The target is the putative N-acetylmuramoyl-L-alanine amidase of Buchnera aphidicola subsp. Acyrthosiphon pisum.

Target sequence: MSKKITILIDAGHGGYDPGAIGIRGLKEKNINIEIALKLEKLLNHDKMFCTILTRHNDSYLSLKKRKQLLKKNQVNFLISIHADSSRKQNVSGASIWIVSKTRINREINNYLKNKSTLLFSKKIENIFKQNKNDFFLKKTILDLQSNNFQKIELDLSKEILKQLEKNTKLNKKYPNYASLGILSSINTPSILIETGFITNILEGKKLKTTNYQNKIANSIYLGLKNYFTKSSYILKK

Starting minibinder: MRYRYERRDSRYGYSRRFLLDFNGNGDYEYEIFIFDADDLTPEDVRSRFDDDDPIVIFYYDFINDRYIVVVRRR

A model of the two together, with the target as the first chain:
Amino acid sequence: MSKKITILIDAGHGGYDPGAIGIRGLKEKNINIEIALKLEKLLNHDKMFCTILTRHNDSYLSLKKRKQLLKKNQVNFLISIHADSSRKQNVSGASIWIVSKTRINREINNYLKNKSTLLFSKKIENIFKQNKNDFFLKKTILDLQSNNFQKIELDLSKEILKQLEKNTKLNKKYPNYASLGILSSINTPSILIETGFITNILEGKKLKTTNYQNKIANSIYLGLKNYFTKSSYILKK
Amino acid sequence: MRYRYERRDSRYGYSRRFLLDFNGNGDYEYEIFIFDADDLTPEDVRSRFDDDDPIVIFYYDFINDRYIVVVRRR
């Protein structure tokens, strides 16, 4: 009966890749995993959700390995957790990033040329199996899906930013768009959250603390909860 | 698809049809029609759709010699 929303939580960097280096050598990779684990715990205690993490410890995973989880699992949404940096130490605040339309259009074309194996919804997979060599039908469906995903990404980002603003400074009150590899999956809507600037002295000190990390994780959780509760969402089967 | 059928010789003529529900909430956002081109002109195909069938994509696929038409349903 109950169908859960599967969230893939991507803790950015890890192992040999420290990510950004902040005040007194604070490493982004550690902030990312600590917040990701807190978010996992919140989501797993809610019957609406289940989770998959890219990493549970200080290990390195390539972009390819992180995205391979989207090929093996039916994931409803991907959230990548990062901490930001700037040469200007006074720059601060959390932000959210969404993949650019140009990047997704390129990825759709690459998928259609390379016949890679991806997990789409069961309904789309049935169409693709029944129309295996129909390039233009597939492209039409993927273009329409991409537009739908971008609306989900935008609306969900707005809900998360609304919750984050209650307990943290926002660098920007609406999402940014960029060509980001971790967000470039054509079969899963996704966002990247910059939880704050590790290079800002005050924000870096806060990001290191359990209390602040709990506030960030809870804000992300409440944004997800509010969005999916309001959506008359029939979950993947 | 959660809901699929083919309609022979309805108001659209002979076509393959796909109803798309990306959100899974029972509201179809789009319907895709595929017509073999045969001797059909673009106007022959367009004339099969009216104000209740707002076209959002009209495309001639010359590789497969067919028209692909997407209608907004929501």
């Amino acid at each position: 009966m109950s169908k859960k929303i599967t969230i893939l939580i991507d803790a950015g960097h890890g192992g040999y890749d420290p990510g950004a280096i902040g005040i007194r050598g604070l490493k982004e990779k550690n902030i990312n995993i600590e917040i990701a684990l807190k978010l996992e715990k919140l989501l797993n205690h809610d019957k609406m959700f289940c989770t998959i993490l890219t990493r549970h410890n200080d290990s390195y995973l390539s972009l390819k390995k992180r995205k391979q989880l989207l090929k093996k699992n039916q994931v409803n949404f991907l959230i990548s957790i990062h901490a930001d940096s700037s040469r200007k130490q006074n720059v601060s605040g959390a932000s959210i990033w969404i993949v650019s339309k140009t990047r997704i259009n390129r990825e759709i074309n690459n998928y259609l040329k390379n016949k890679s194996t991806l997990l789409f919804s069961k309904k789309i997979e049935n169409i693709f199996k029944q129309n295996k060599n129909d390039f233009f039908l597939k492209k039409t469906i993927l273009d329409l899906q991409s537009n739908n995903f971008q609306k989900i990404e935008l609306d969900l980002s707005k809900e998360i930013l609304k919750q984050l603003e209650k307990n943290t400074k926002l660098n920007k009150k609406y999402p940014n768009y960029a060509s980001l590899g971790i967000l470039s999956s054509i079969n899963t809507p996704s966002i990247l959250i910059e939880t704050g600037f590790i290079t800002n002295i005050l924000e870096g000190k806060k990001l290191k603390t359990t209390n602040y990390q709990n506030k960030i994780a809870n804000s992300i959780y409440l944004g997800l909860k509010n969005y999916f509760t309001k959506s008359s969402y029939i979950l993947k089967k | 698809m959660r809901y699929r059928y083919e309609r022979r010789d309805s108001r659209y003529g002979y076509s393959r049809r796909f109803l798309l529900d990306f959100n899974g909430n029972g509201d179809y956002e789009y319907e895709i029609f595929i017509f073999d081109a045969d001797d059909l002109t673009p106007e022959d195909v367009r004339s099969r759709f009216d104000d209740d069938d707002p076209i959002v994509i009209f495309y001639y696929d010359f590789i497969n010699d067919r028209y692909i038409v997407v209608v907004r349903r929501r």

Every structure and binding outcome here comes from computation rather than experiment.

## Variant 1

Do the binder replacements p.Arg2Gln, p.Arg16Leu, p.Phe18Tyr and p.Val70Ile improve or worsen binding?

Prediction: They worsen it. Leu16 cannot keep arginine's hydrogen bond to target Asn131, but no reliable complex emerges, so the cause is uncertain. The starting design remains the template, the best design so far.

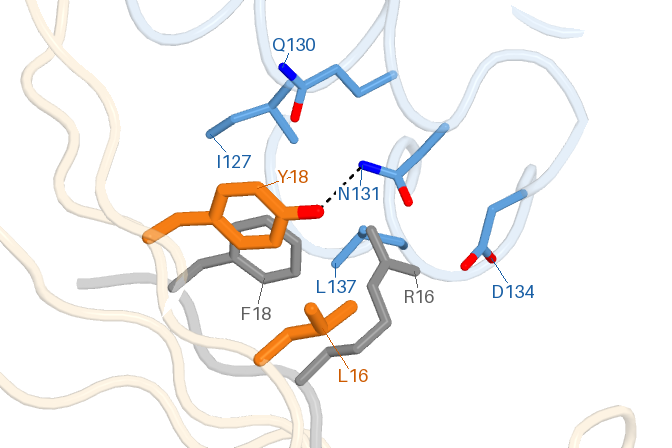
p.Phe18Tyr and p.Arg16Leu near target Ile127, Asn131 and Leu137, with old side chains gray, new ones orange and target residues blue. Dashes in these pictures mark polar contacts in a single prediction; the text follows the consensus of the predictions, so the two can differ.

## Variant 2

If we introduce p.Asn23Leu, p.Gly24Glu and p.Ile68Val, should the binder improve?

Prediction: No, expect no meaningful change. Loop residue 23 trades a hydrogen bond to target Asn148 for packing against target Leu235, and Glu24 gains a backbone hydrogen bond to target Lys3. These may offset each other, and the template stays.

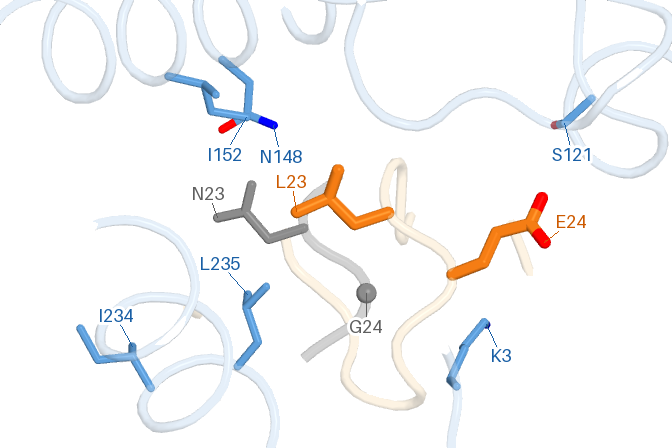
p.Asn23Leu and p.Gly24Glu near target Lys3, Asn148 and Leu235.

## Variant 3

Can p.Phe18Tyr, p.Gly24Asp and p.Tyr59Arg be regarded as beneficial?

Prediction: Yes, highly beneficial. On strand 1, Tyr18 keeps the ring contacts with target Ile127 and Leu137 and adds a hydrogen bond to target Asn131. On strand 3, Arg59 still lies against target Phe136, while gaining a hydrogen bond to target Thr140 and a salt bridge to target Asp143. Asp24 only grazes target Lys123.

Adding polar bonds without sacrificing packing plausibly explains the gain, though the binder also shifts and no replacement is tested alone. This becomes the template.

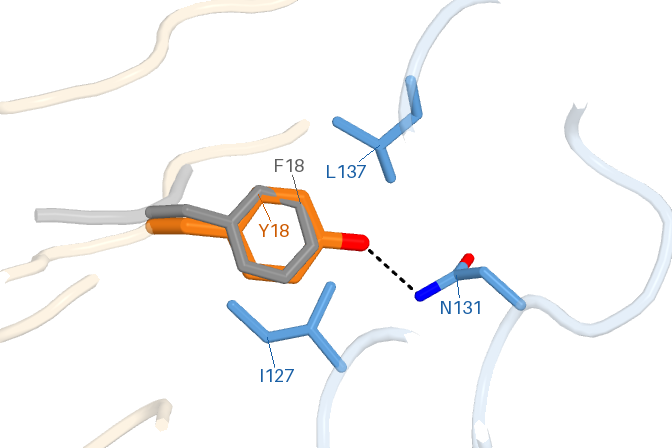
p.Phe18Tyr near target Ile127, Asn131 and Leu137.

## Variant 4

What do p.Met1Gln, p.Asp24Tyr, p.Asn25Gln and p.Tyr30Ile do to binding?

Prediction: They impair it. Loop residues Tyr24 and Gln25 reach target Tyr233, but Ile30 on strand 2 scarcely meets target Leu144, which the larger tyrosine covers. The binder moves, and its Ile57 and Ile68 leave target Thr140. Lost helix packing may outweigh the loop's gains.

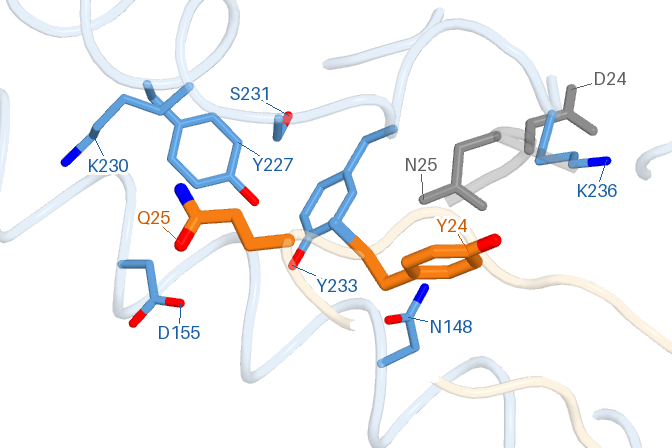
p.Asp24Tyr and p.Asn25Gln near target Tyr227, Ser231 and Tyr233, with the old binder overlaid on the new pose.

## Variant 5

Is binding better or worse with p.Tyr12Arg, p.Asp24Gly, p.Phe33Tyr and p.Arg59Tyr?

Prediction: Far worse, with no dependable binding geometry. In the template, binder residues 12 and 33 lack steady contacts and Asp24 is marginal. Suspicion therefore falls on losing Arg59's salt bridge to target Asp143.

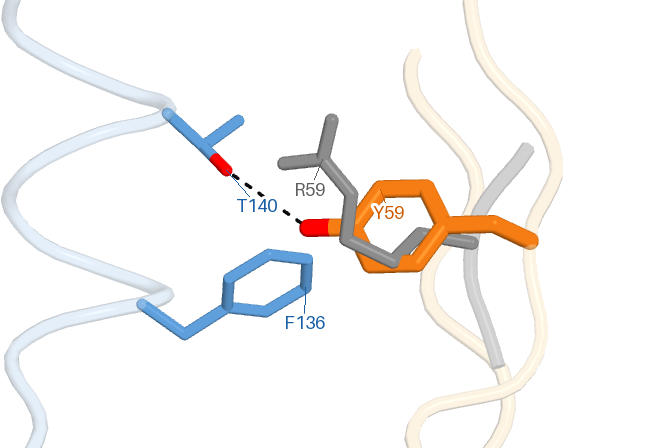
p.Arg59Tyr near target Phe136 and Thr140, with the old binder overlaid on the new pose.

## Variant 6

Should we expect improvement from p.Phe22Leu, p.Asp24Glu, p.Ile57Tyr and p.Arg59Trp?

Prediction: No, expect a decline. Trp59 merely brushes target Thr140, forfeiting arginine's polar bonds, and Leu22 loses target Ile124 and Gln145. In the shifted complex, Glu24 pairs with target Lys3 and Tyr57 hydrogen-bonds to target Asn147, apparently without compensating.

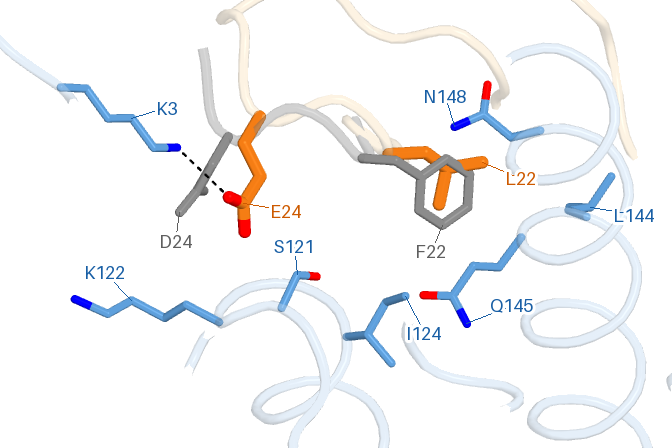
p.Phe22Leu and p.Asp24Glu near target Lys3, Ile124 and Leu144.

## Variant 7

Are p.Phe22Tyr, p.Asn23Trp, p.Arg59Asn and p.Asp61Phe beneficial for engaging the target?

Prediction: No, they are severely detrimental. The binder cannot be placed reliably, so its new contacts are unknown. Short, neutral Asn59 cannot form a salt bridge with target Asp143, which is one possible cause.

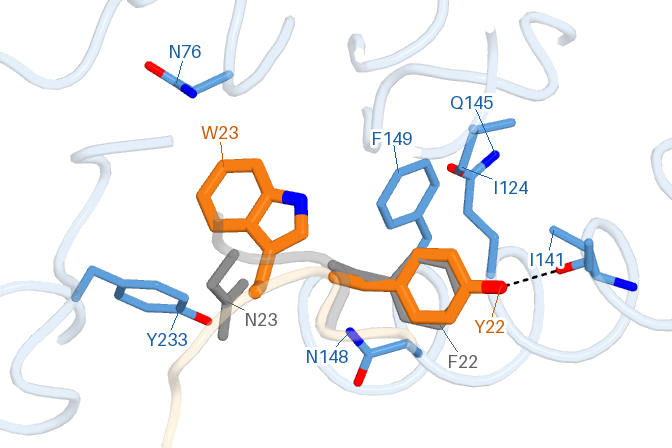
p.Phe22Tyr and p.Asn23Trp near target Ile124, Gln145 and Asn148.

## Variant 8

How do p.Ile57Val and p.Arg59Tyr affect binding?

Prediction: They impair it. Ile57 rests against target Thr140, Asp143 and Leu144, whereas the smaller valine only skims the last. Tyr59 retains target Phe136 but loses the polar bonds, and the binder shifts. Either strand 3 replacement could be responsible.

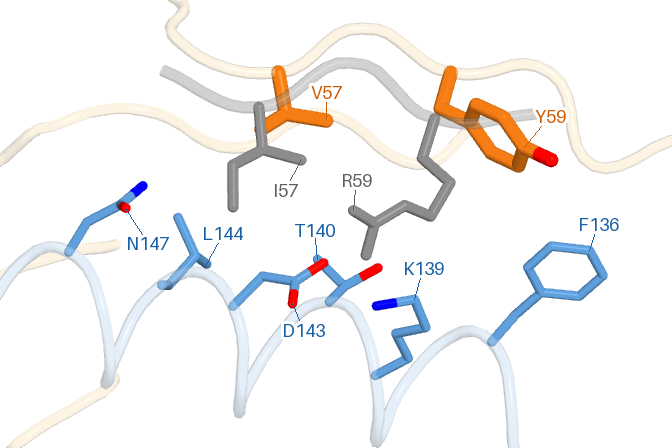
p.Arg59Tyr and p.Ile57Val near target Phe136, Thr140, Asp143 and Leu144.

## Variant 9

Do p.Met1Asn and p.Phe22Ser strengthen or weaken binding?

Prediction: Neither; they look neutral. Ser22 gives up the ring's packing against target Ile124, Leu144 and Gln145 and meets target Tyr233 instead. A new salt bridge from binder Asp24 to target Lys236 may compensate. Residue 1 stays unengaged, and the template is kept.

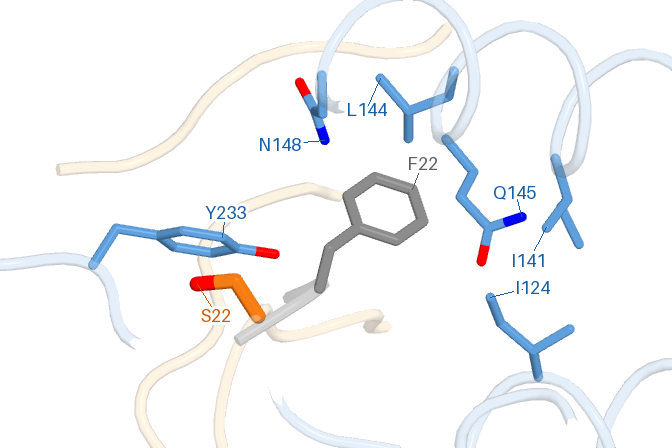
p.Phe22Ser near target Ile124, Leu144 and Tyr233.

## Variant 10

If we introduce p.Asn64Arg and p.Val70Ala, should binding improve?

Prediction: Yes, improvement is expected. Where Asn64 hardly reaches target Asp134, the longer, positive Arg64 forms a salt bridge with it and hydrogen-bonds to the backbone of target Asn133. Ala70 on strand 4 keeps valine's contact with target Leu144. The loop arginine seems the likelier contributor, although it is not isolated. Both replacements enter the template.

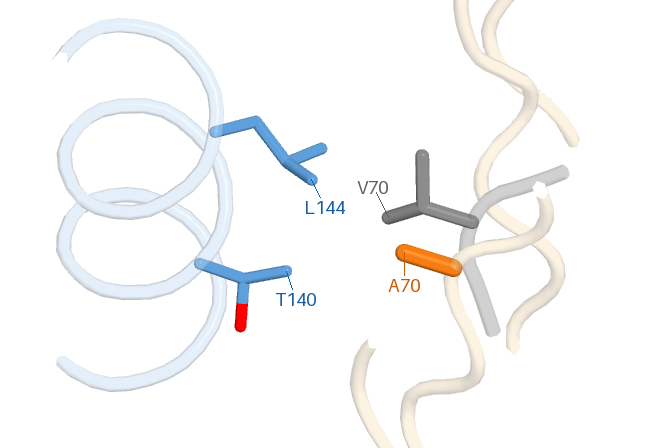
p.Val70Ala near target Thr140 and Leu144.

## Variant 11

Can p.Ser15Asp, p.Arg16Glu, p.Asp36Arg and p.Ile63Gln be considered beneficial?

Prediction: No, they are inconsequential. Glu16 loses the hydrogen bond to target Asn131, while Gln63 leans on target Phe136 as isoleucine does. Binder residues 15 and 36 remain unengaged. New contacts from the binder's N-terminus to target Asn126 and Gln130 may balance the loss.

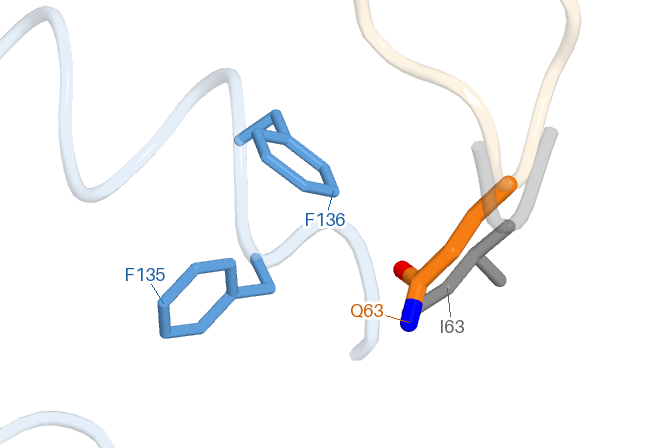
p.Ile63Gln near target Phe135 and Phe136.

## Variant 12

What happens to binding with p.Arg16Asn, p.Tyr30Ile, p.Arg59Trp and p.Asp61Ala?

Prediction: It is greatly impaired, and no trustworthy complex results. The original side chains engage target Asn131, Phe136, Thr140, Asp143 and Leu144. Disturbing three strands together probably removes too much support.

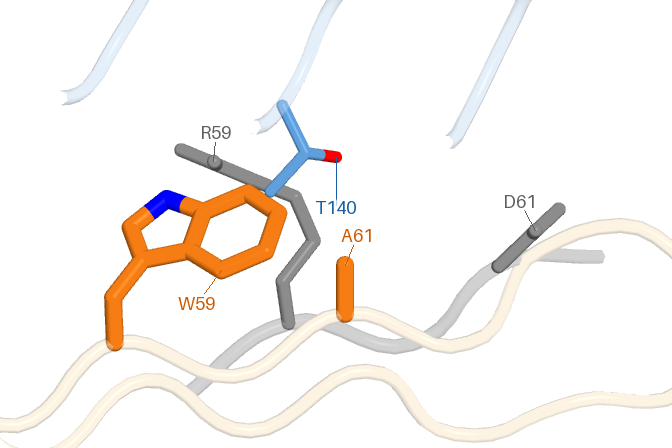
p.Arg59Trp and p.Asp61Ala near target Thr140, with the old binder overlaid on the new pose.

## Variant 13

Do p.Arg16Glu, p.Asp38Arg and p.Phe62Arg improve or worsen binding?

Prediction: Neither; the effect looks neutral. Glu16 again loses target Asn131, Arg62 largely lets go of target Phe136, and Arg38 finds no steady partner. The lost contacts may be dispensable, or offset by binder Asp21's new salt bridge to target Lys123.

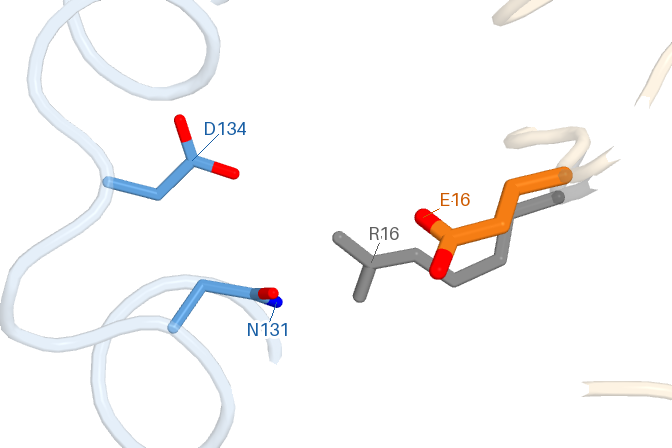
p.Arg16Glu near target Asn131 and Asp134.

## Variant 14

Should p.Arg4Glu, p.Arg8Asp, p.Asp27Ile and p.Ile57Met yield a better binder?

Prediction: Yes, expect improvement. Loop residue 27, unengaged as aspartate, now packs against target Tyr233, Ile234 and Leu235, a hydrophobic stretch that should suit isoleucine. Met57 keeps target Leu144 and exchanges target Thr140 for Asp143. The binder's helix residues 4 and 8 make no lasting contact. The loop packing may explain the gain, and all four replacements join the template.

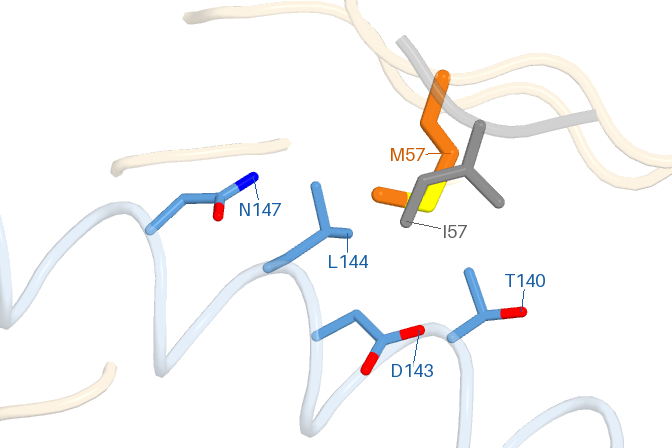
p.Ile57Met near target Thr140, Asp143 and Leu144.

## Variant 15

Do p.Tyr5Arg, p.Ser10Gly and p.Arg16Glu benefit target engagement?

Prediction: No, they are detrimental. In this template Arg16 both hydrogen-bonds to target Asn131 and forms a salt bridge with target Asp134. Glu16 does neither, and binder Tyr18 also loses its hydrogen bond. The added salt bridge may explain why a previously tolerated reversal now accompanies a decline. Alternatively, the other replacements, though out of contact, may unsettle the binder's helix.

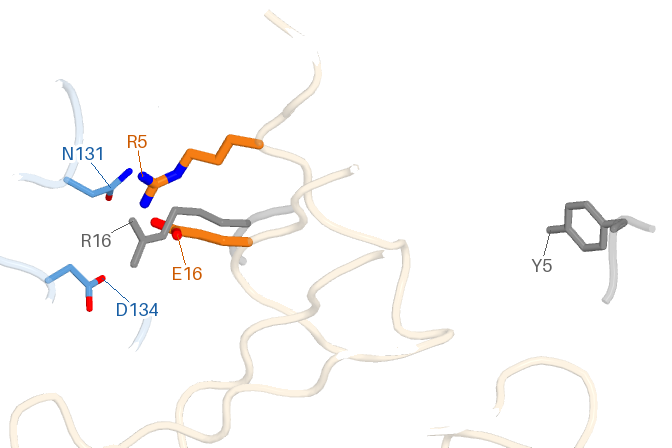
p.Arg16Glu and p.Tyr5Arg, shown with target Asn131 and Asp134.

## Variant 16

What do p.Arg59Tyr and p.Asp61Tyr do to binding?

Prediction: They impair it greatly. Tyr61 removes a negative charge near target Asp134 and hydrogen-bonds to target Thr140, which looks helpful. Tyr59, however, keeps only packing against that threonine, losing its hydrogen bond and the contacts with target Phe136 and Asp143. Those losses probably dominate.

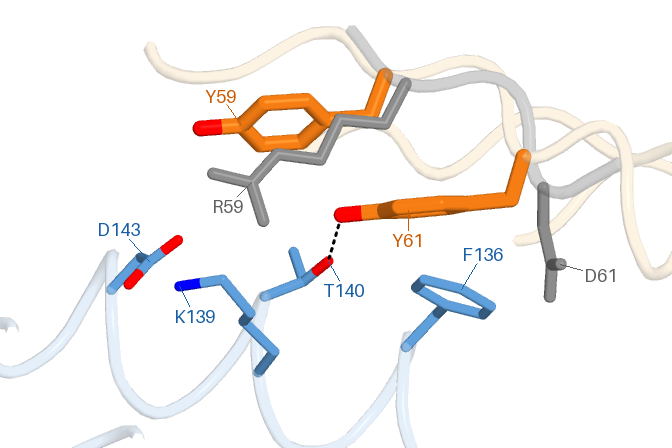
p.Arg59Tyr and p.Asp61Tyr near target Phe136, Thr140 and Asp143.

## Variant 17

Is binding better or worse with p.Leu19Met, p.Phe22Met and p.Ile27Tyr?

Prediction: Neither; it looks about the same. Met22 retains target Leu144 and Gln145, Tyr27 lies against target Leu235 and Lys236, and Met19 just grazes target Lys123. Other hydrophobic side chains seem adequate in this loop, despite lost bonds to target Tyr233. The template stands.

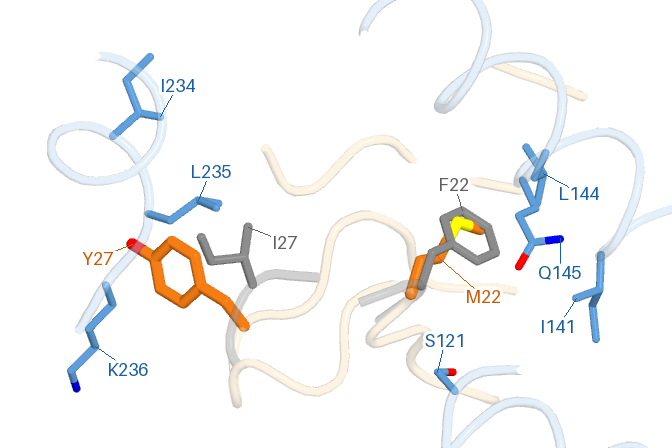
p.Phe22Met and p.Ile27Tyr near target Leu144, Gln145, Leu235 and Lys236.

## What the predictions favor

The best design is variant 14, which also carries the replacements of variants 3 and 10. It is predicted to bind far better than the start, with a confidently modelled interface.

Final sequence: MRYEYERDDSRYGYSRRYLLDFNDNGIYEYEIFIFDADDLTPEDVRSRFDDDDPIVMFRYDFIRDRYIVAVRRR

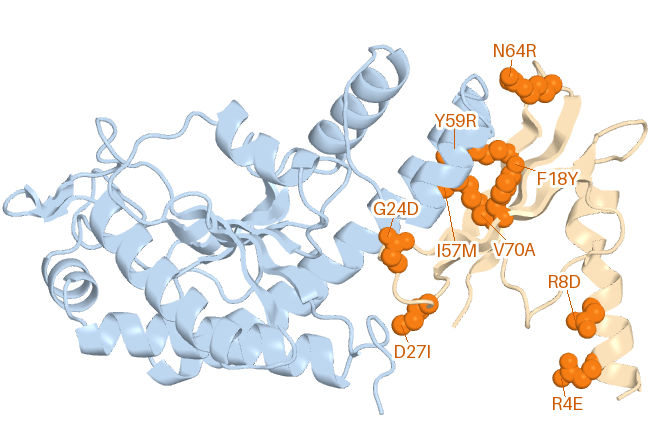
The final complex, with the target pale blue, the binder pale orange and side chains that differ from the start as orange spheres.

The predictions favor a sheet that covers the target's hydrophobic helical surface. Binder Tyr18, Leu20, Tyr30, Ile32, Met57 and Ile68 supply aromatic or aliphatic packing against target Ile124, Ile127, Phe136, Leu137, Ile141 and Leu144. A hydrophobic residue at binder position 27 extends the interface toward target Leu235, while positions 22 and 63 appear more tolerant.

Around this core, the models favor a hydrogen bond from Tyr18 to target Asn131, and arginines facing acids: Arg59 for target Asp143, and Arg16, Arg64 and Arg66 for target Asp134. They argue against shrinking binder residues 30 or 57, or trading helix packing for loop contacts. Above all, they favor keeping Arg59, since every variant that replaces it is predicted to bind worse, although none changes it alone.